A tyrosine sits on a helix of the target, a phage integrase SAM-like domain-containing protein from Clostridium tyrobutyricum, offering a binder both a flat ring to lean on and a hydroxyl for hydrogen bonding. Around it lie other aromatic side chains, a few small or aliphatic ones, and several positive charges. Facing this surface is a minibinder of 64 residues. All the structures and effects described here come from a prediction model, and real binding may differ.

The target's sequence is MRRERIELAKIKQDKTFQKGFEEFILYCRAKNLRETTIKHYKTIMRHVVYKFFKPSTKIRIITPKTIEQFILFLKTNTKENQTSINTAVITLRAILYYFMKLDYMENFKIHSLKVDKKVIETYTDAELQLLLKKPNIKNCTFLE

The starting binder's sequence is SFAELFDDMAKFIIKNMGITKAQFRAMFERYKVERGLEGMPEEDALDEFYDFAMRRHFGVDDDQ

This is the structural model for those sequences.
């Protein structure tokens, strides 16, 4: 009894992104999703999602910050257009909510629109140093 | 486009919830009214509805 509870908790903590995705695919097949739909999801994972989330990544480390970094990565480090980014995020959200159901990761709401303009508003290191030296002139929202 | 986004979002939910596309659309329109989202860009409102529907479907909303 006690060893079985500890063993289950270790399995949930050690679940990798790749193994979790394989379980999601089995779930989809049990719900009679078409194989062409499943192949489409696999293609999105290989070509877009795994560029950021390594297959060996432990699901338990995924946080809201991780999702923001993923969206930023797609916008800044790839040539994906907005439609492709949207499709990848839609698919990933379904997979992550499945993981949350299984307690593989923290339960949180996923917000896909949060990061659009923050990169453009980032100050250079020199500008940031100047702002930190003049606290009375401007409110520095990044420090608050 | 909105139509493409709607279709992509609906595919998983329609199959797993056993509802029609028309029912999913009607739920979206009702959600917009009930949550006061009519002034929001329609794609943003759809994004909020998708999140709500997925969280309800998997039983991961905040009720524990």
């Amino acid at each position: 009894m006690r060893r079985e509870r500890i063993e289950l908790a270790k399995i949930k903590q050690d679940k990798t992104f790749q193994k979790g995705f394989e379980e999601f695919i089995l779930y989809c097949r049990a719900k009679n999703l078409r194989e062409t739909t499943i192949k489409h999801y696999k293609t999105i994972m290989r070509h877009v999602v795994y560029k950021f989330f390594k297959p060996s990544t432990k699901i338990r480390i995924i946080t809201p910050k991780t999702i923001e970094q993923f969206i930023l990565f797609l916008k800044t480090n790839t040539k994906e257009n907005q439609t492709s980014i949207n499709t990848a995020v839609i698919t990933l959200r379904a997979i992550l909510y499945y993981f949350m159901k299984l307690d593989y990761m923290e339960n949180f709401k996923i917000h896909s629109l949060k990061v659009d303009k923050k990169v453009i508003e980032t100050y250079t290191d020199a500008e940031l140093q100047l702002l930190l030296k003049k606290p009375n002139i401007k409110n520095c929202t990044f420090l608050e | 486009s909105f139509a493409e986004l709607f279709d992509d979002m609906a595919k998983f939910i329609i199959k797993n919830m056993g509802i029609t596309k028309a029912q999913f659309r009607a739920m979206f329109e009702r959600y917009k009214v009930e949550r006061g989202l009519e002034g929001m860009p329609e794609e943003d409102a759809l994004d909020e509805f998708y999140d709500f529907a997925m969280r309800r479907h998997f039983g991961v909303d905040d009720d524990q």

The tyrosine is the target's Y97. At the outset the binder's third helix surrounds it with D51, M54, R55 and F58, while its first helix runs from the target's I90 toward K31 and L33. Each design changes one residue of the best design so far and is compared with it.

What does F12->L, in the binder's first helix, do? Predicted affinity falls sharply. F12 rests against the target's F24, Y27, C28 and L33, a largely hydrophobic patch, and with leucine the model cannot place the binder with confidence. Leucine is also nonpolar, but it is smaller and branched, so the likely lesson is that this patch needs the shape of the ring as well as its greasiness. F12 stays.

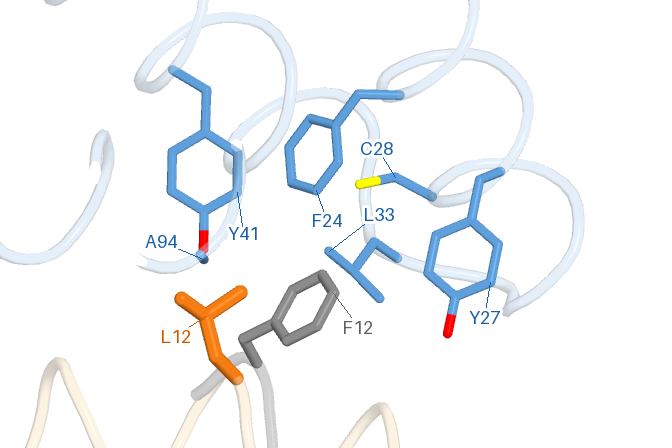
F12->L near the target's F24, Y27, C28 and L33, with the old side chain in gray, the new one in orange and target residues in blue. The close-ups each come from a single predicted structure, whose polar contacts are dashed; the text counts only contacts that most of the models share.

How does D51->Q fare in the third helix? It is predicted to impair binding severely. The binder's aspartate lies against the target's Y97 and hydrogen bonds to it, and no dependable pose emerges for the glutamine version. Glutamine removes a negative charge near the target's R93 and K109 and lengthens the side chain by a carbon. Either could matter, and this design cannot separate them.

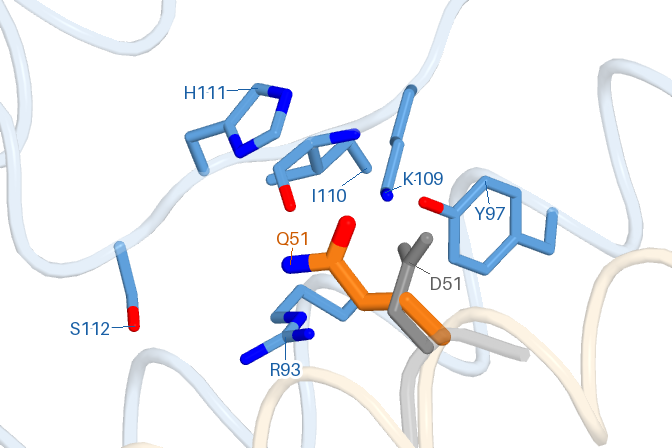
D51->Q beside the target's R93, Y97 and K109.

And D51->N, at the same position? Predicted binding is reduced, though less drastically. Asparagine is almost the same size as aspartate and could in principle still hydrogen bond to the target's Y97, yet the pose is again uncertain. Since both neutral amides lose, the charge probably counts, and the extra length of glutamine may add a further cost. The binder keeps D51.

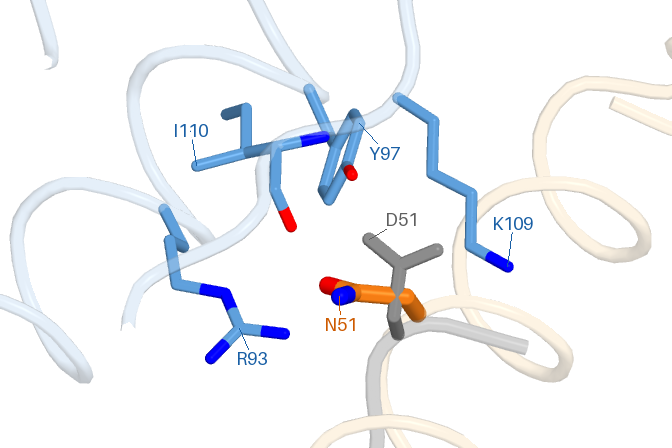
D51->N with the target's R93, Y97, K109 and I110.

One turn along the helix, what comes of R55->F? The binder is much less likely to bind, by the model. Its arginine does two jobs, packing against the target's Y97 and K109 while donating hydrogen bonds to N107 and the backbone of F108. A phenyl ring could offer packing but none of those bonds, which may be why the model finds no convincing arrangement. The mutation is dropped.

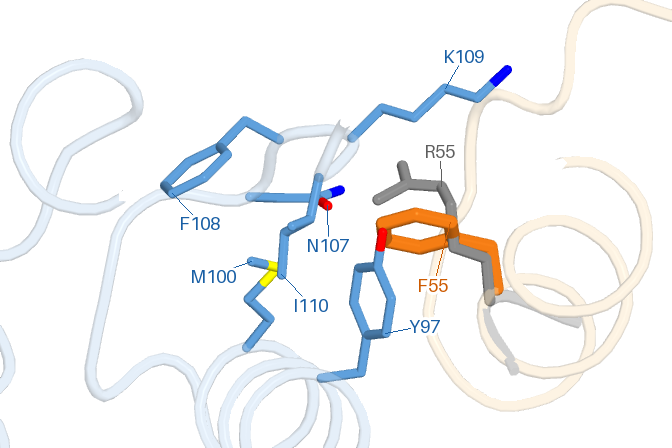
R55->F among the target's Y97, N107, F108 and K109.

What about D47->P, earlier in the third helix? This is predicted to be very harmful. D47 holds the target's R93 through a salt bridge and a backbone hydrogen bond, and it also hydrogen bonds to S112. Proline has no charge, lacks a backbone NH and tends to disturb helices. With no trustworthy pose to inspect, we cannot divide the blame between lost contacts and a distorted helix. The starting sequence is still the best design so far.

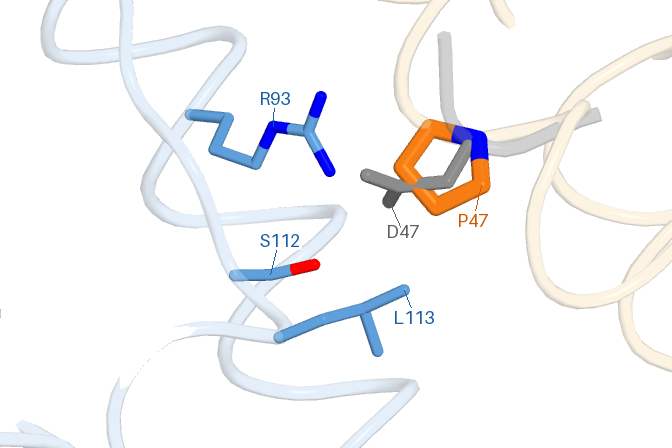
D47->P next to the target's R93, S112 and L113.

Back in the first helix, what happens with N16->H? Predicted affinity rises. The binder's asparagine packs only against the target's K31, whereas histidine settles against L33 and Y41 and makes a hydrogen bond to Y41. The larger ring plausibly covers more of this partly hydrophobic edge of the site.

Other contacts adjust too. The binder's F12 reaches the target's A94, F58 reaches F24, and D47 bonds to the backbone of S112, while H57 gives up its hydrogen bond to Y27. The gain may therefore be spread over several places. H16 is carried forward.

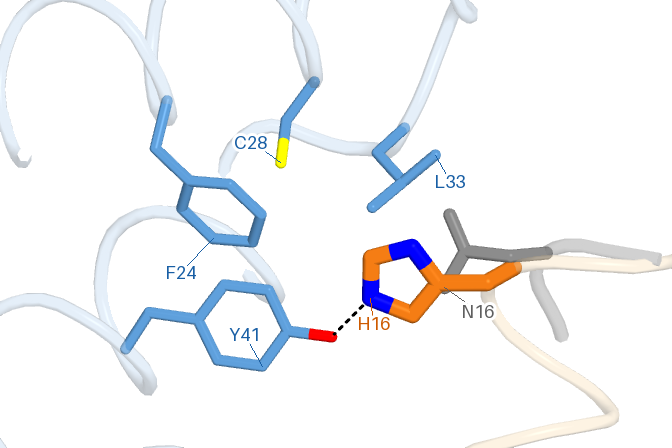
N16->H with the target's F24, C28, L33 and Y41.

With H16 in place, how does the binder respond to F58->D? Predicted binding is greatly reduced. F58, late in the third helix, nestles among the target's F24, Y27, A94, Y97 and Y98, four of them aromatic. Aspartate takes away the ring and brings a charge that would be costly to strip of water in such surroundings. That mismatch is the probable cause, although the model gives no reliable structure to confirm it. F58 remains.

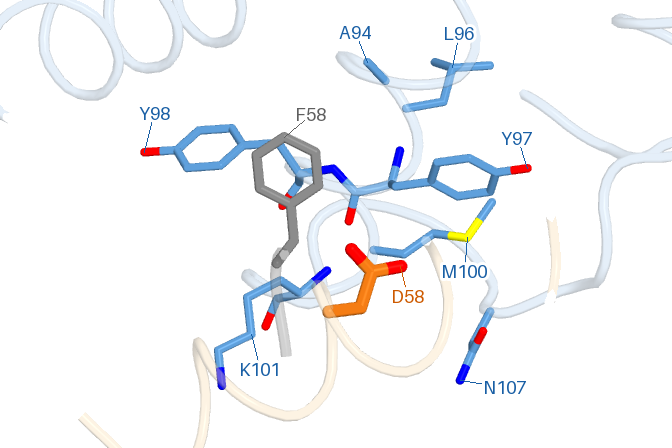
F58->D near the target's A94, Y97, Y98 and K101.

What is the effect of Y50->K, in the same helix? The model predicts a steep drop in affinity. The binder's tyrosine packs against the target's I90 and R93 and hydrogen bonds to the backbone of I90. Lysine replaces the broad ring with a thin, flexible chain and would put a positive charge close to R93. The resulting pose is doubtful, so poorer packing and repulsion are both only inferences. Y50 is retained.

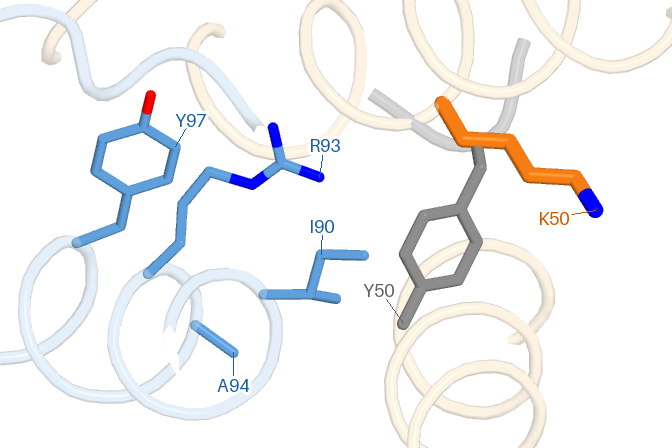
Y50->K beside the target's I90, R93, A94 and Y97.

Where does E48->V leave the third helix? By the model, the binder becomes far less likely to bind. The glutamate only grazes the target's K109 and H111, so its contacts do not explain such a large loss, and the valine design has no well-defined pose. Perhaps the charge helps at a distance on this basic surface, or perhaps valine, which branches close to the backbone, weakens the helix. E48 is kept.

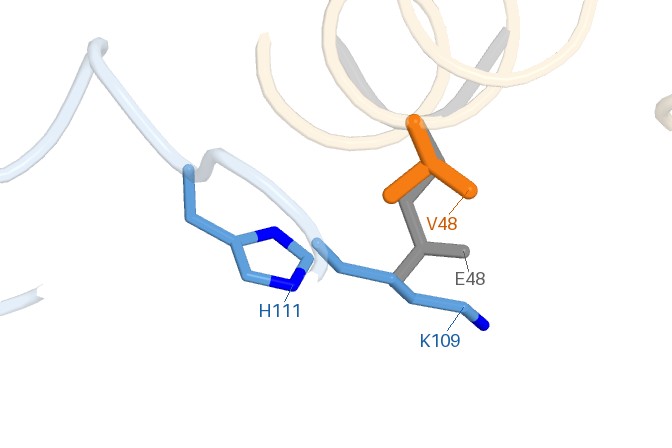
E48->V with the target's K109 and H111.

What does M54->L bring to the third helix? It is predicted to improve binding. Methionine packs against the target's A94 and Y97, and leucine keeps both contacts while adding R93. Leucine suits helices and has fewer rotatable bonds, so it may fill the space over the small A94 with less freedom to lose on binding.

Elsewhere, the binder's H57 recovers its hydrogen bond to the target's Y27, F58 touches K101, and the backbone of V60 bonds to N107. In exchange, F12 loses contact with I90 and T91, and D51 with K109. The best design so far now carries N16->H/M54->L.

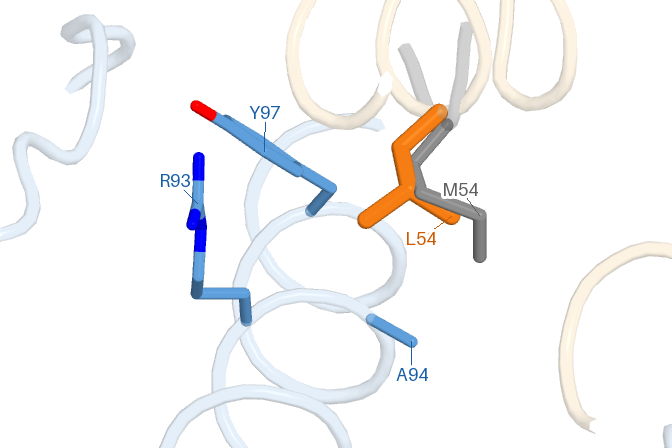
M54->L against the target's R93, A94 and Y97.

Near the start of the first helix, what follows from L5->F? Predicted affinity falls. In the best design so far, the leucine only brushes the target's N86 and I90, and phenylalanine packs against both. The binder also gains a salt bridge from E48 to the target's K109, and D51 touches K109 again. These contacts do not account for the result, a reminder that touching more of the target need not mean fitting it better. L5 stays.

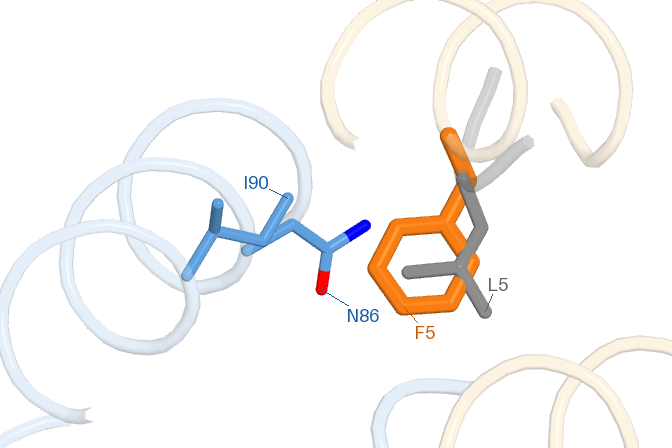
L5->F near the target's N86 and I90.

Returning to position 16, what does H16->M do? Predicted binding is greatly improved. Histidine's contacts with the target's L33 and Y41 disappear, including the hydrogen bond, and methionine lies against Y27 and K31 instead. Its flexible, nonpolar chain is well suited to a tyrosine ring and the hydrocarbon stem of a lysine. Across asparagine, histidine and methionine, nonpolar packing seems to count for more here than hydrogen bonding.

The binder's F12 also picks up the target's F24, K15 picks up L33, and D51 packs against R93, while R55 loses its bond to N107 and F58 its contact with A94. M16 joins L54 in the best design so far.

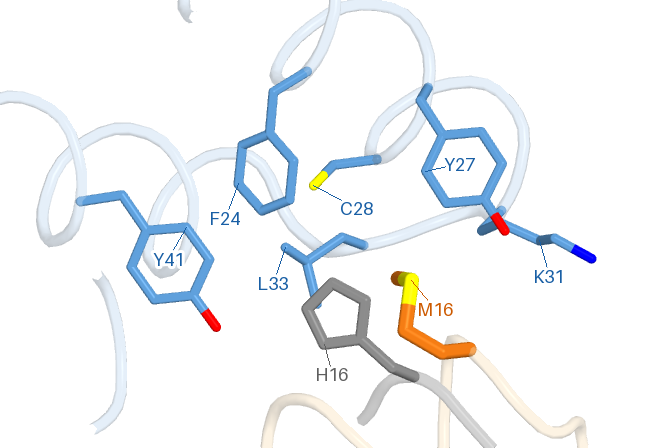
H16->M among the target's Y27, K31, L33 and Y41.

How does D8->E, in the first helix, compare? Predicted binding is essentially unchanged. Aspartate hydrogen bonds to the target's T87. The longer glutamate bonds to H40 instead and packs against H40, T87 and I90, and the binder's K11 now touches T37. One hydrogen bond appears to substitute for another, with no clear return on the added packing, so D8 is left in place.

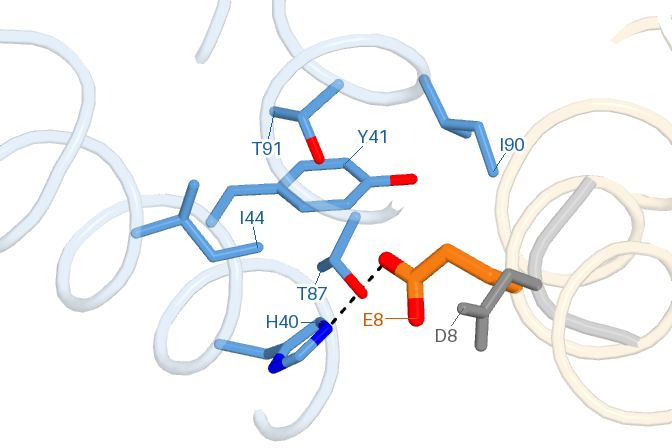
D8->E with the target's H40, T87 and I90.

What happens with K15->P, farther along that helix? The mutation is predicted to be harmful. Proline touches the target's L33 just as lysine does, but the neighbouring M16 loses its contact with K31, while R55 regains its hydrogen bond to N107. Proline cannot donate the backbone hydrogen bond that a helix expects, so it may unsettle the turn that presents M16. The binder keeps K15.

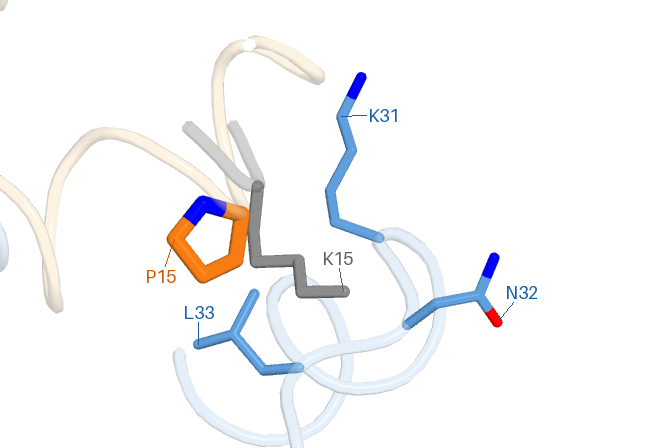
K15->P beside the target's K31, N32 and L33.

What about the charge reversal E4->R, near the binder's N-terminus? It is predicted to be harmless, though no help. Glutamate makes only glancing contact with the target's T83, and arginine packs against it more fully. At a distance, the binder's D51 loses a salt bridge to R93. Position 4 lies at the rim of the interface, where water can probably accommodate either charge. E4 remains.

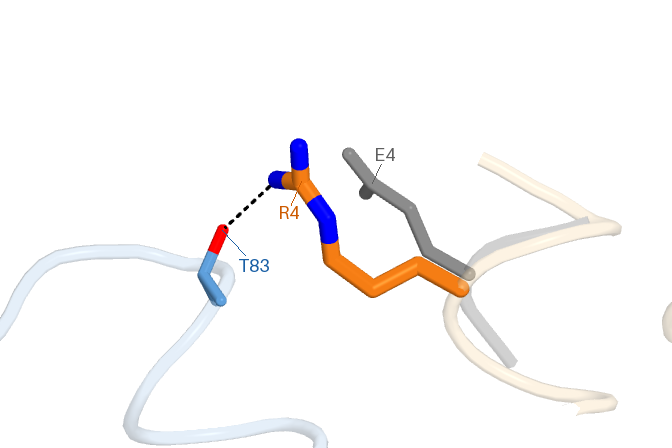
E4->R next to the target's T83.

Late in the third helix, how does F58->W fare? Predicted affinity drops a long way. Tryptophan contacts the same target residues as phenylalanine, namely Y27, Y97, Y98 and K101. The salt bridge from the binder's D51 to R93 goes, but it also goes with E4->R at no apparent cost, so the contacts leave this loss unexplained. The larger ring may simply sit badly. Together with the aspartate result, this suggests a pocket that selects for both nonpolar character and size, and F58 stays.

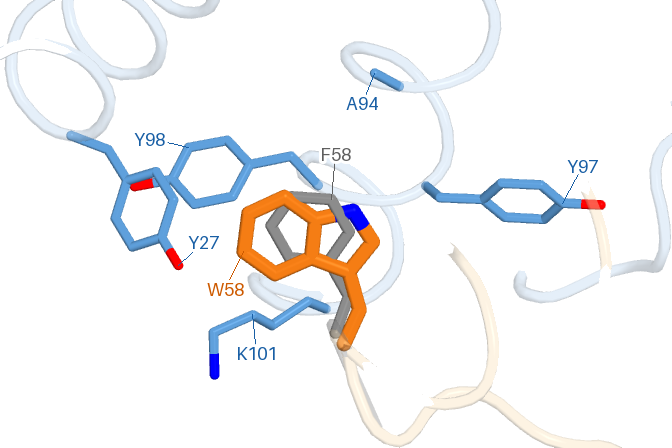
F58->W among the target's Y27, Y97, Y98 and K101.

What comes of L5->G in the first helix? It is predicted to impair binding badly. Leucine now packs against the target's I90, which glycine hardly reaches, and the whole binder shifts. D8 loses its hydrogen bond to T87, and Y50 loses both its packing on I90 and its bond to that residue's backbone. Glycine also tends to loosen helices. Since phenylalanine loses too, a medium-sized side chain seems best for seating this end of the binder, and L5 is retained.

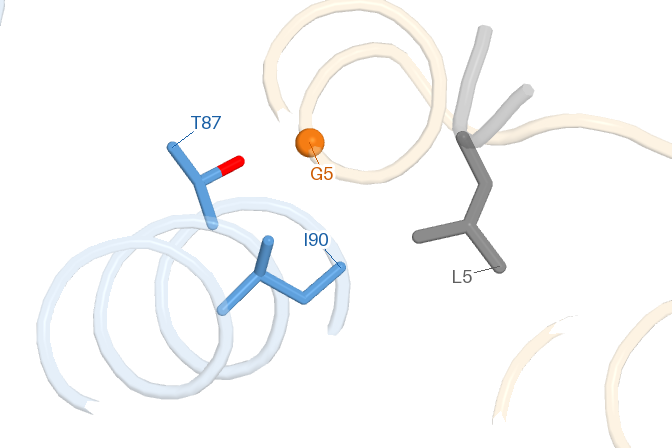
L5->G near the target's T87 and I90.

And E4->K, just beside it? Predicted affinity holds about steady. Like arginine, lysine packs against the target's T83, which glutamate scarcely touches. With both positive replacements behaving much like the original acid, neither the charge nor this contact appears to matter much. The best design so far does not change.

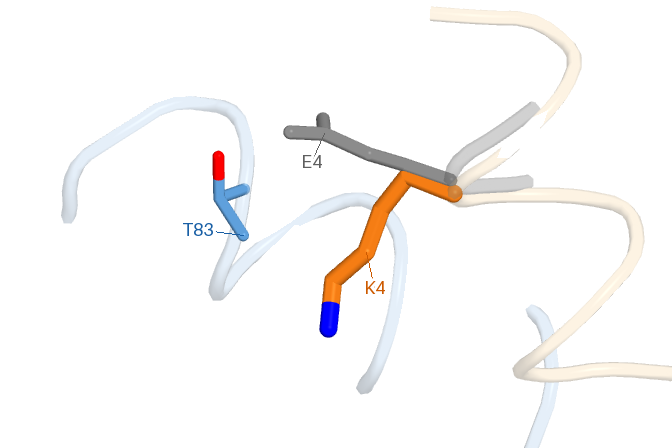
E4->K with the target's T83.

What does F12->W do in the middle of the first helix? The design is much less likely to bind, by the model. Phenylalanine now sits against the target's F24, Y41 and A94, and tryptophan keeps all three and adds L33. Nothing in those contacts explains the fall. Since the smaller leucine also does poorly, albeit in the starting design, a reasonable inference is that this pocket closely matches a single phenyl ring. The mutation is not kept.

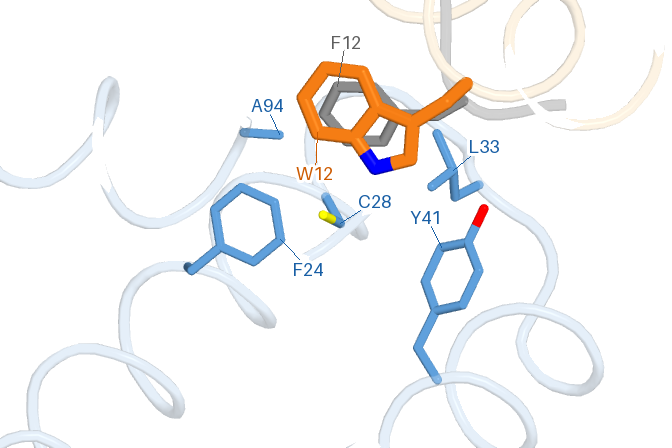
F12->W among the target's F24, L33, Y41 and A94.

The best design overall carries N16->M/M54->L. Its predicted binding is far better than that of the starting design, and its interface is modelled with confidence.

Its sequence is SFAELFDDMAKFIIKMMGITKAQFRAMFERYKVERGLEGMPEEDALDEFYDFALRRHFGVDDDQ

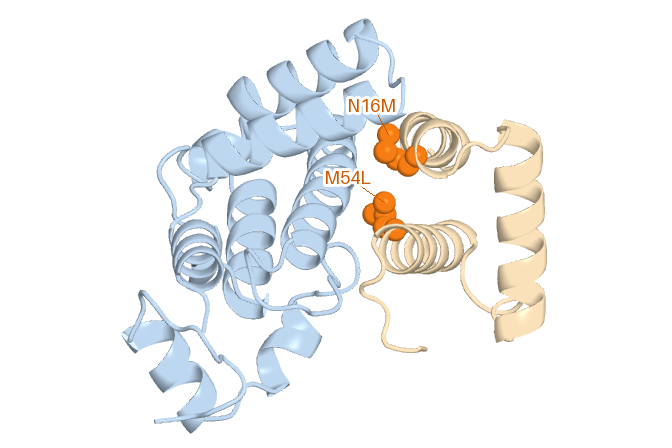
The final complex, with the target in pale blue, the binder in pale orange and the side chains changed by N16->M/M54->L as orange spheres.

So what does this target want from a binder? The predictions favor a closely fitted hydrophobic core. That means phenylalanine at binder position 12, against the target's F24, Y41 and A94, and another at 58, against Y27, Y97, Y98 and K101. They favor flexible methionine at 16, lying on Y27 and K31, leucine at 54 over A94 and Y97, and leucine at 5 against I90.

Around that core, they favor polar groups matched to the target's basic residues and backbone. The binder's D47 and D51 pair with R93, and D51 also bonds to Y97. E48 forms a salt bridge with K109 in the final model, while Y50 and R55 each combine packing with a hydrogen bond to the backbone, at I90 and F108 respectively. Position 4 tolerates either charge, and position 8 either acid.

The changes to avoid, by the model, are larger or smaller replacements at 5, 12 and 58, loss of the acids at 47, 48 and 51, lysine at 50, phenylalanine at 55, and proline or glycine at the helical positions where they were tried. The predictions favor side chains of the right size and chemistry over those that merely add contacts.